Refining a nanobody against a bS18 acetyltransferase

The target was [ribosomal protein bS18]-alanine N-acetyltransferase from Methylophilaceae.

Target sequence: MRMEDLDTIMAIEQHIYPYPWTRGNFKDALNSGYSAWLLMHNEAIIGYSLMMLVLDEAHLLNLSIAKAYQKQGLGRYLLEYMVEIAKNNQMANMFLEVRPSNLSAIALYENMGFNEMAIRRGYYPAANGREDAVLMGLAL

Starting nanobody, numbered sequentially rather than by an antibody scheme: QVQLQESGGGLVQAGGSLRLSCAVSGISGIIYAEYWYRQAPGKQRELVAIIFLFGRTKYADSAKGRFTISRDNTKNTVYLQMDNLKPEDTAVYYCNALAPFKRYWGQGTQVTVSS

The predicted pose of the binder on its target:
Amino acid sequence: MRMEDLDTIMAIEQHIYPYPWTRGNFKDALNSGYSAWLLMHNEAIIGYSLMMLVLDEAHLLNLSIAKAYQKQGLGRYLLEYMVEIAKNNQMANMFLEVRPSNLSAIALYENMGFNEMAIRRGYYPAANGREDAVLMGLAL
Amino acid sequence: QVQLQESGGGLVQAGGSLRLSCAVSGISGIIYAEYWYRQAPGKQRELVAIIFLFGRTKYADSAKGRFTISRDNTKNTVYLQMDNLKPEDTAVYYCNALAPFKRYWGQGTQVTVSS
Repeated sequence: MRMEDLDTIMAIEQHIYPYPWTRGNFKDALNSGYSAWLLMHNEAIIGYSLMMLVLDEAHLLNLSIAKAYQKQGLGRYLLEYMVEIAKNNQMANMFLEVRPSNLSAIALYENMGFNEMAIRRGYYPAANGREDAVLMGLAL
Repeated sequence: QVQLQESGGGLVQAGGSLRLSCAVSGISGIIYAEYWYRQAPGKQRELVAIIFLFGRTKYADSAKGRFTISRDNTKNTVYLQMDNLKPEDTAVYYCNALAPFKRYWGQGTQVTVSS
């Protein structure tokens, strides 16, 4: 992922999320040297993922598939790729946060071997206030 | 309005102890790791200790066995207990917090160890 990809990424991000990352968030991640990857189909960006590597911990920050390509196993495909990158970089664990209401993402993460480790109360914005975050971890 | 406020520095004789504190406020996200760094005059800033989100710790070789990093989640405060201090530990000590999009630094606190 490069700065020139951000126009396309922002269009996807804003289309699929009610509370998207800002362009500034993506810029900050790239400028900080985060591990940032694209999923490509016929030269088109159809997904992306970003993780932060901190010593021996990987923190999966964003895993996104364009709406037209969802529910085709591509989320799992991209997540498996990010796990292999983390392993190749000698990471001992991968952690992520997810909304409890995101049942399909939780099912994906459980199927990949992630376990719930904690709940952060009121972490996410929501229509009627705040939603908790479920923190999950995977031993690598 | 993120603020990291170090305190607990000062002058101490060799062999003494100090406990540094870093109060963290205004961060609206998850903090993945908190760090203590130090910088002596004319030297590069060096890592001293790390505490991770779930309490795992790591230390620089110069700090192992003498320094202990800990966190009180109820006070949002990170500590560095420094024992058996030596003159070479004299430095400005900085706390640092790693959030999803930004690393935040404190202003630093001076530690001076006299012989």

Every structure and outcome described here came from a computer prediction, and none was measured.

Round 1 made the replacement Phe52→Ser in the binder's CDR2, which was predicted to give a far better binder. The starting design could not be placed reliably on the target, whereas Ser52 now hydrogen-bonded to target Glu57. A small hydroxyl probably suited this acidic neighbor better than a bulky ring. The variant became the baseline, the design on which further replacements were made and judged.

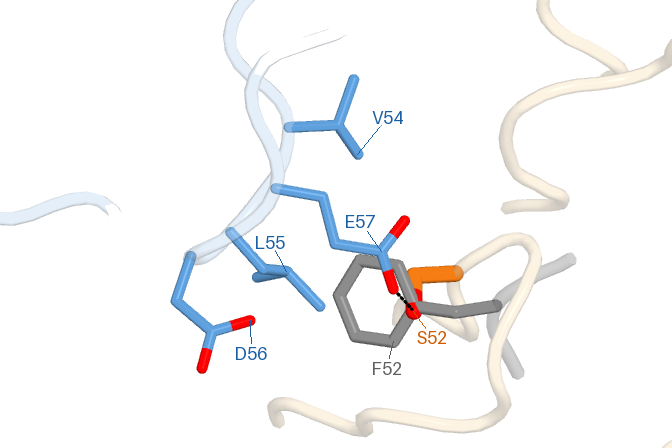
Phe52→Ser, with the old side chain in gray, the new one in orange, and target Val54, Leu55, Asp56 and Glu57 in blue. These views use one predicted model apiece and draw its polar contacts as dashes; the text goes by what most predictions agree on, which may be fewer bonds.

Round 2 tried Tyr32→Leu in CDR1, and binding was expected to diminish. Tyr32 had rested against target Met52, His59, Leu61 and Glu97, hydrogen-bonding to the glutamate. Leucine, shorter and without a hydroxyl, reached only Met52 and His59. Tyrosine stayed.

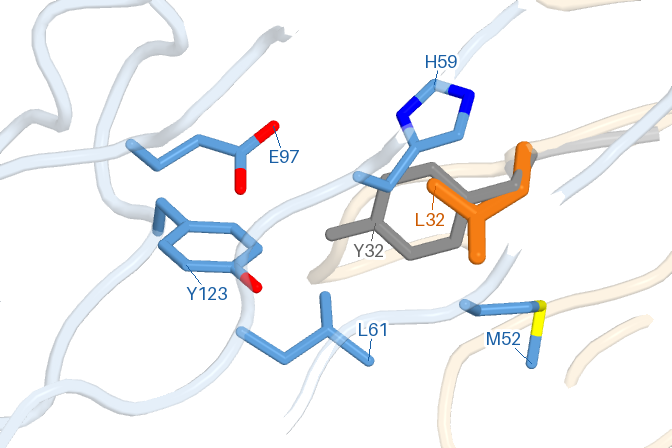
Tyr32→Leu beside target Met52, His59, Leu61 and Glu97.

In round 3, Pro100→Arg in CDR3 raised predicted affinity above the baseline. Arginine kept proline's backbone hydrogen bond to target Tyr34 and added a salt bridge to target Glu97 and a hydrogen bond to the backbone of target Leu61. Its length and charge seemed to suit the site. Binder Ala33, Leu98 and Phe101 also gained contacts, and Arg100 was carried forward.

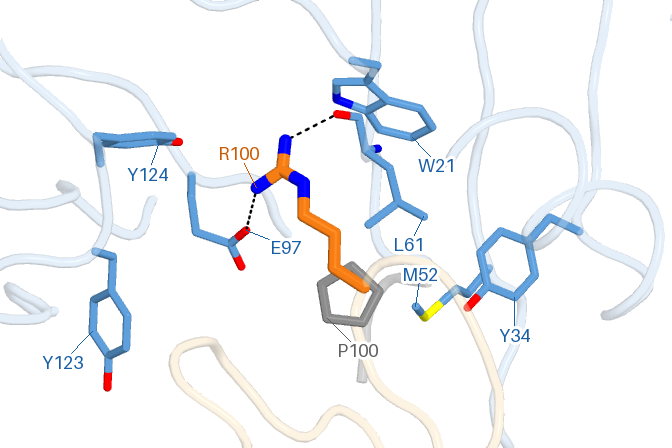
Pro100→Arg with target Tyr34, Leu61 and Glu97.

With Arg56→Lys in round 4, the binder was predicted to hold the target much as before. Either positive side chain let this CDR2 position form a salt bridge with target Asp56. Lysine's added packing against that residue and target Leu55 brought no clear benefit, so the baseline stood.

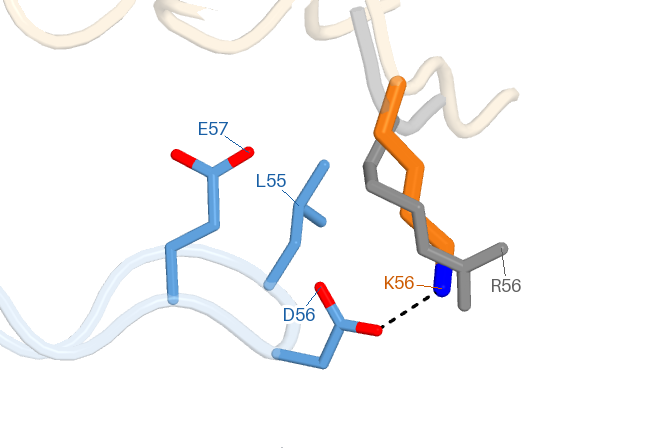
Arg56→Lys near target Leu55 and Asp56.

Round 5 combined Tyr32→Phe/Arg100→Lys and was predicted to leave a poorer binder. Phenylalanine kept most of tyrosine's packing but lost contact with target Glu97. Lysine lay against target Trp21 and Leu61 without arginine's hydrogen bonds or its salt bridge to Glu97. Either loss could have mattered, and neither replacement was kept.

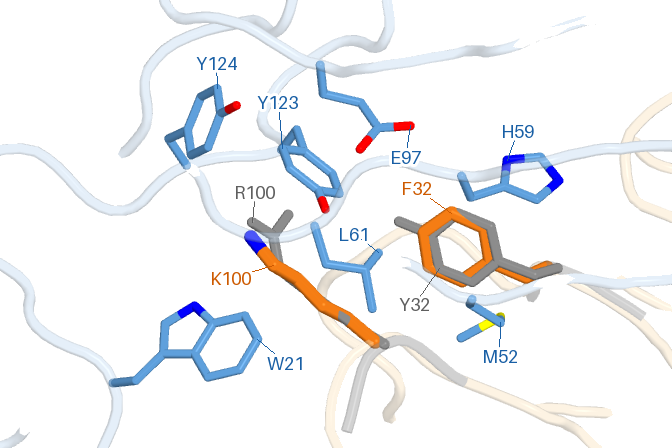
Tyr32→Phe/Arg100→Lys among target Trp21, His59, Leu61 and Glu97.

Given Tyr32→Ser in round 6, weaker binding was expected. Serine touched target Met52 and hydrogen-bonded to target His59, but fell short of target Leu61 and Glu97. Binder Arg100 also lost its salt bridge. A hydroxyl apparently needed the ring's reach to be useful here, and Tyr32 remained.

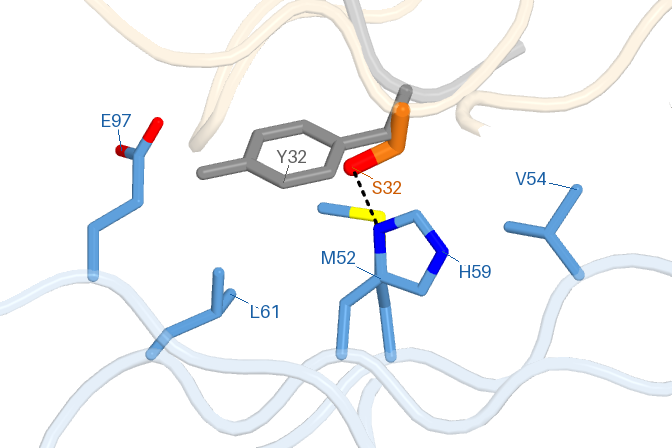
Tyr32→Ser with target Met52, His59, Leu61 and Glu97.

In round 7, the Ser28→Thr/Arg56→Lys variant's predicted affinity stayed about level with the baseline. Neither serine nor threonine at this CDR1 position made lasting contact with the target, and lysine again preserved the salt bridge to target Asp56. The pair was set aside.

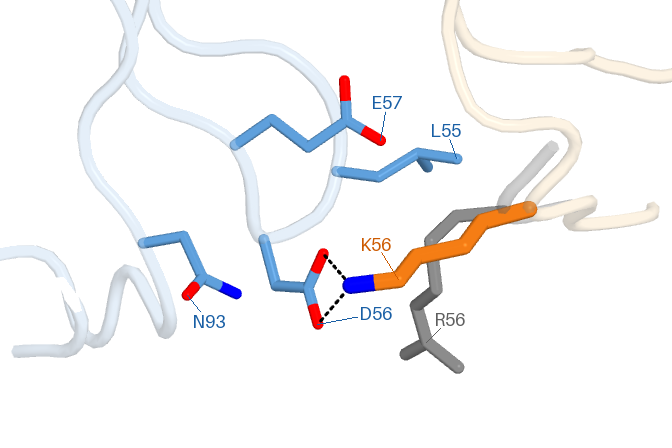
Arg56→Lys beside target Leu55, Asp56 and Glu57.

With Ala99→Gly/Lys102→Arg in round 8, the binder was expected to bind about as avidly as before. Both CDR3 positions kept their roles, the first bonding through its backbone to target Tyr34 and the second leaning on target Asp28. Binder Arg100 gained packing against target Leu61 but lost its own bond to Tyr34. The baseline was unchanged.

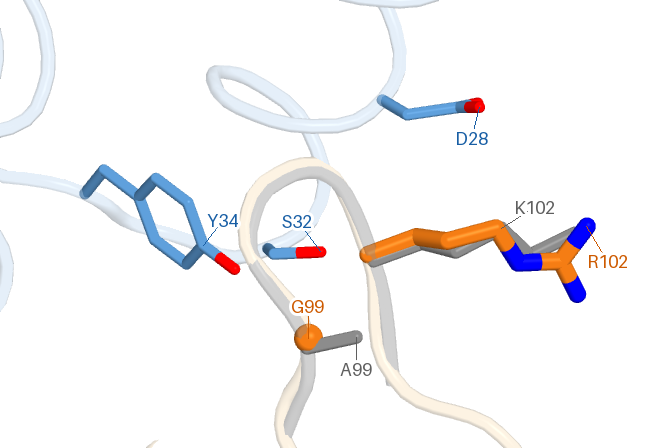
Ala99→Gly/Lys102→Arg near target Asp28, Ser32 and Tyr34.

Round 9 paired Lys102→Arg/Arg103→His and was predicted to produce a better binder. Arg102 kept the contact with target Asp28 and added a backbone hydrogen bond to target Tyr34, while position 103 only grazed target Ser32 before and after. The new bond may have helped, but Arg102 had not formed it in round 8, so the credit belonged to the pair. Both joined the baseline.

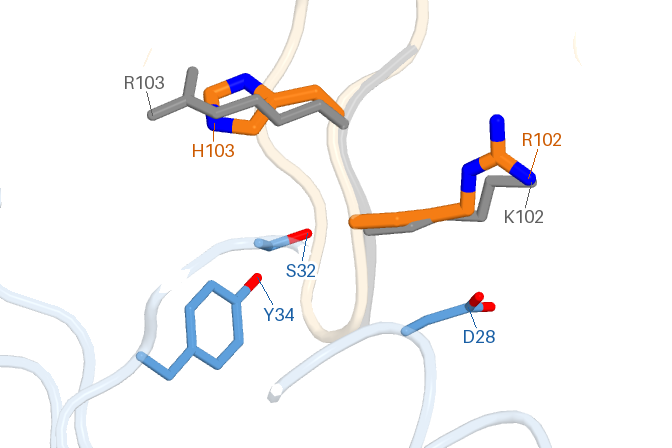
Lys102→Arg/Arg103→His with target Asp28, Ser32 and Tyr34.

Round 10 tried Tyr32→Leu/Phe101→Tyr, and modelled binding declined. Tyr101 reproduced phenylalanine's contacts with target Trp21, Asn25 and Ala29, while Leu32 again lost the hold on target Glu97. Since leucine had hurt on its own, it was the likelier cause. Both were dropped.

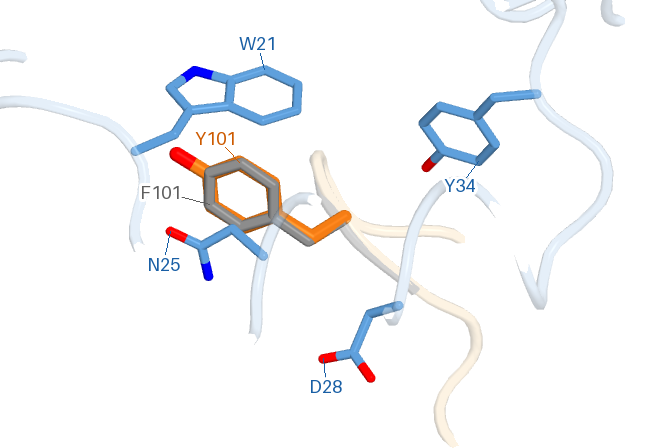
Phe101→Tyr beside target Trp21 and Asn25.

In round 11, Tyr35→Glu/Arg100→Glu lowered predicted affinity. In CDR1, position 35 lost its faint contact with target Val54. The baseline's Arg100 by then engaged target Tyr34, Leu61, Glu97 and Tyr123, whereas glutamate kept only the hydrogen bond to Tyr123. Repulsion from Glu97 plausibly contributed, and the pair was discarded.

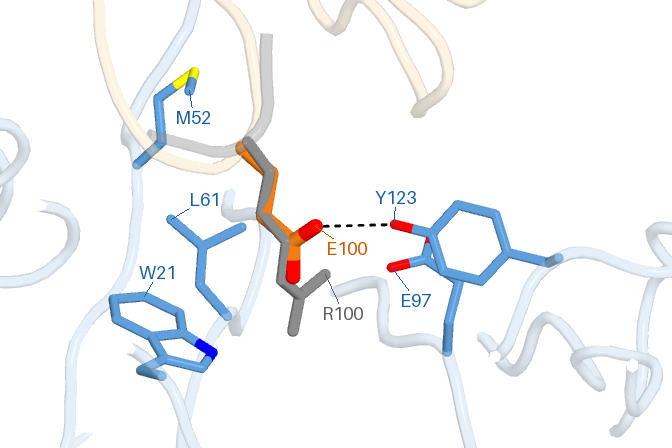
Arg100→Glu among target Leu61, Glu97 and Tyr123.

With Arg56→Lys/Arg100→Pro in round 12, the binder was predicted to bind less avidly. Lysine retained the salt bridge to target Asp56, but proline kept only the backbone bond to target Tyr34, and binder Phe101 and Arg102 lost contacts too. Rounds 3 and 4 pointed to proline as the cause. Neither replacement went forward.

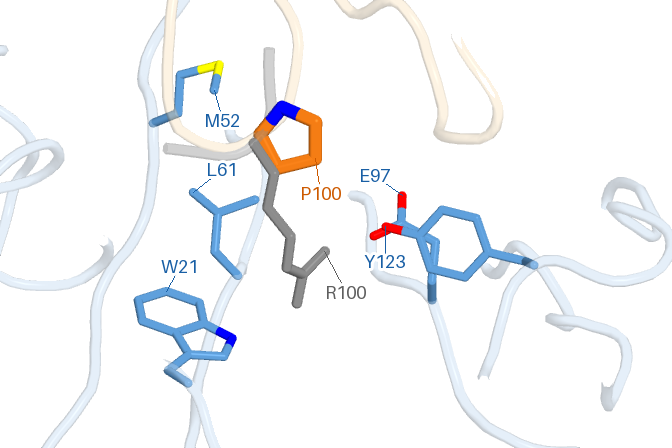
Arg100→Pro near target Leu61, Glu97 and Tyr123.

Round 13 introduced Phe54→Leu/Phe101→Lys and was predicted to leave a far poorer binder. In CDR2, leucine still met target Glu57 and Phe95 but no longer reached the hydrophobic target residues Met117 and Leu135. Lys101 stayed against target Trp21 and Asn25, yet CDR3 lost backbone bonds to target Ala29 and Tyr34. The two effects could not be separated, and both phenylalanines stayed.

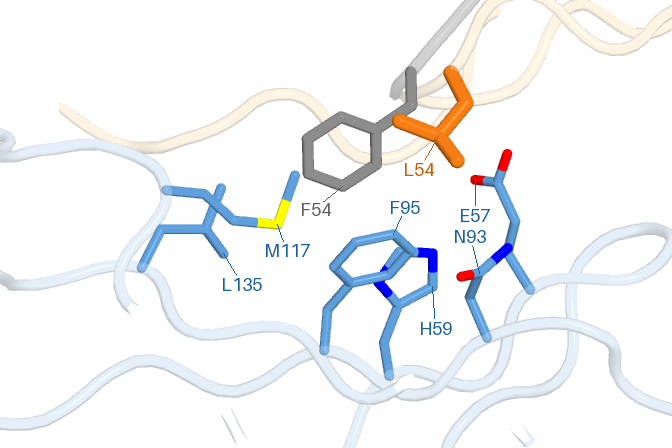
Phe54→Leu with target Glu57, Phe95, Met117 and Leu135.

Given Tyr35→His/Leu53→Pro in round 14, binding was expected to fall sharply. Position 35 no longer brushed target Val54, and position 53 lost its packing against target His59. Binder Phe54 also lost its backbone hydrogen bond to target Glu57, suggesting that proline's rigid ring may have distorted CDR2. The baseline stood.

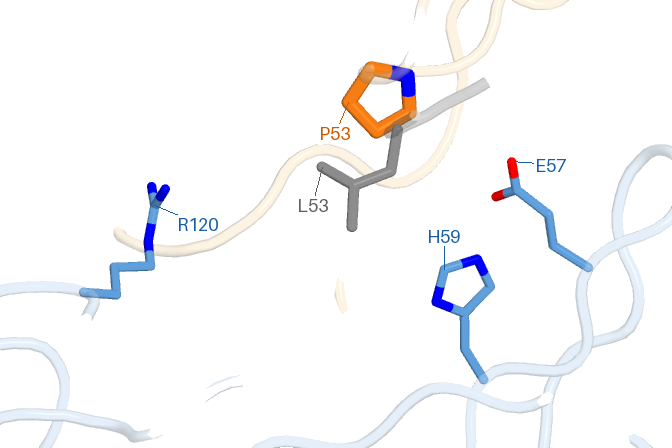
Leu53→Pro beside target Glu57, His59 and Arg120.

In round 15, the Leu98→Ile variant's predicted affinity roughly matched the baseline. Both isomers nestled against target Tyr34 and Met52, so this CDR3 position seemed to accept either branching pattern. Leucine was retained.

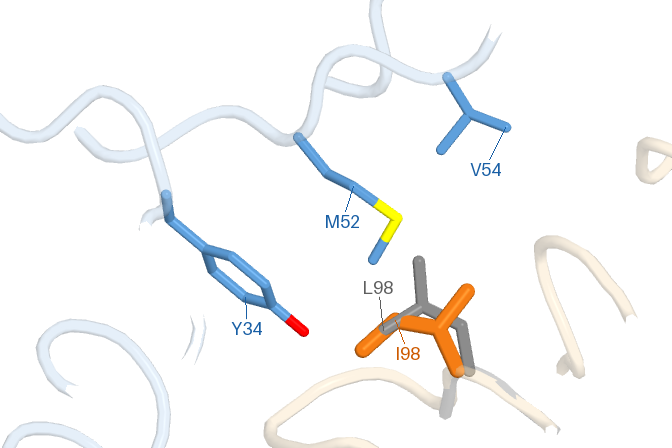
Leu98→Ile with target Tyr34, Met52 and Val54.

With Ile30→Ala/Arg100→Ser in round 16, the binder was expected to grip less tightly. In CDR1, Ile30 had pressed against target Glu97, Arg120 and Tyr123, which alanine scarcely reached. Serine kept only position 100's backbone bond to target Tyr34. Shortening either side chain could have explained the decline, and both replacements were dropped.

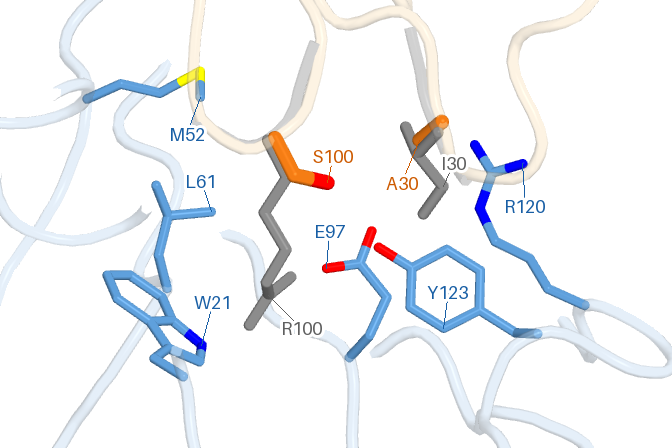
Ile30→Ala/Arg100→Ser among target Leu61, Glu97, Arg120 and Tyr123.

Round 17 combined Glu34→Phe/Ala99→Gly and was predicted to give a better binder. Binder position 34, in CDR1, had no stable target contact in either form, and Gly99 kept the backbone bond to target Tyr34. Binder Arg56 gained packing against target Leu55, but the contacts did not clearly explain the improvement. Both replacements entered the baseline.

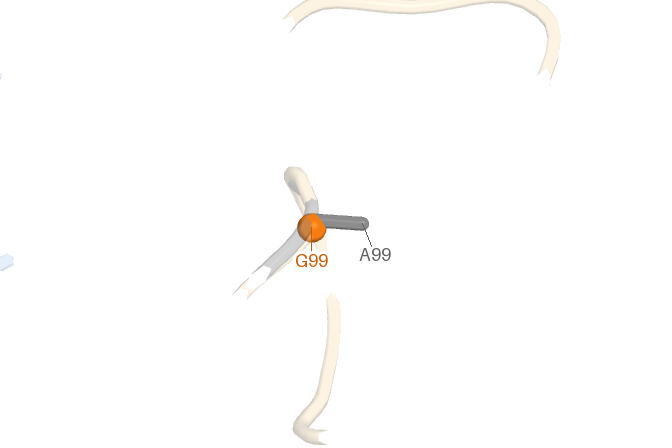
Ala99→Gly, with no target residue close enough to be drawn.

Round 18 tried Ala33→Met in CDR1, and binding was expected to weaken. Alanine had only skimmed target Val54, while methionine settled against it and target Leu55. However, binder Phe54 lost its contacts with target Glu57 and Met117, perhaps because the added bulk shifted CDR2. Alanine stayed.

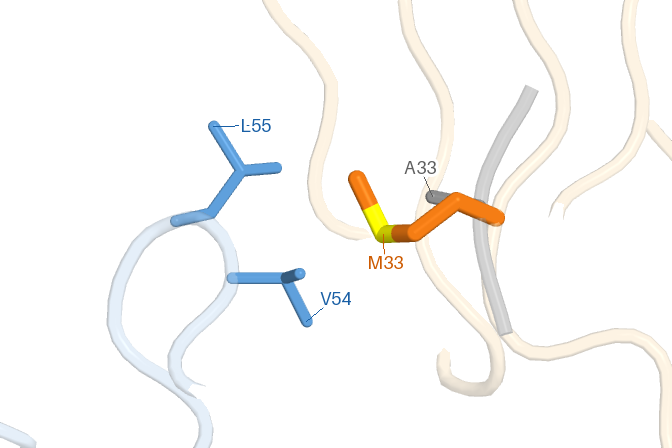
Ala33→Met beside target Val54 and Leu55.

The best design overall came from round 17 and was predicted to bind far better than the start. It carried Glu34→Phe/Phe52→Ser/Ala99→Gly/Pro100→Arg/Lys102→Arg/Arg103→His.

Final sequence: QVQLQESGGGLVQAGGSLRLSCAVSGISGIIYAFYWYRQAPGKQRELVAIISLFGRTKYADSAKGRFTISRDNTKNTVYLQMDNLKPEDTAVYYCNALGRFRHYWGQGTQVTVSS

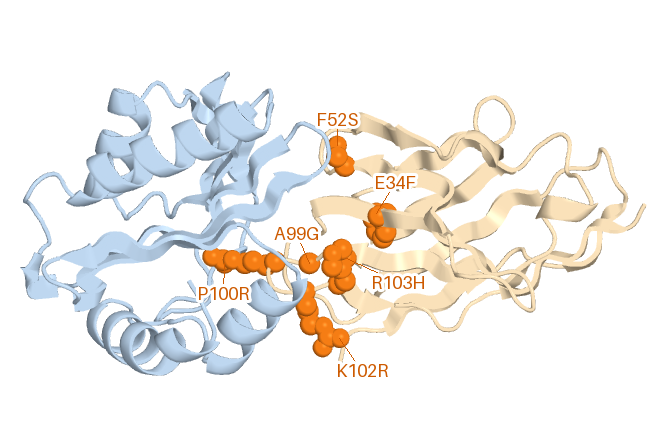
The whole final complex, with the target in pale blue, the binder in pale orange and the side chains that differ from the start as orange spheres.

The predictions favored an interface spread across all three binder loops. In CDR1, Tyr32 supplied both a ring against target Met52, His59 and Leu61 and a hydroxyl for target Glu97, with Ile30 packing nearby. In CDR2, small, polar Ser52 faced target Glu57, hydrophobic Leu53 met target His59, and aromatic Phe54 covered target Phe95, Met117 and Leu135. Either arginine or lysine at position 56 suited target Asp56.

In CDR3, the predictions accepted leucine or isoleucine at position 98 and favored arginine at 100, which still bonded to the backbone of target Leu61 in the final model, although its salt bridge was no longer evident. Phe101 lay against target Trp21 and Asn25, while Gly99, Arg100 and Arg102 made backbone bonds to target Tyr34. The changes to avoid, by these predictions, were smaller side chains at binder position 32, bulk at 33 or 52, and giving up Arg100. Proline at 53 and the loss of the rings at 54 and 101 also warranted caution, though they were tried only in paired replacements.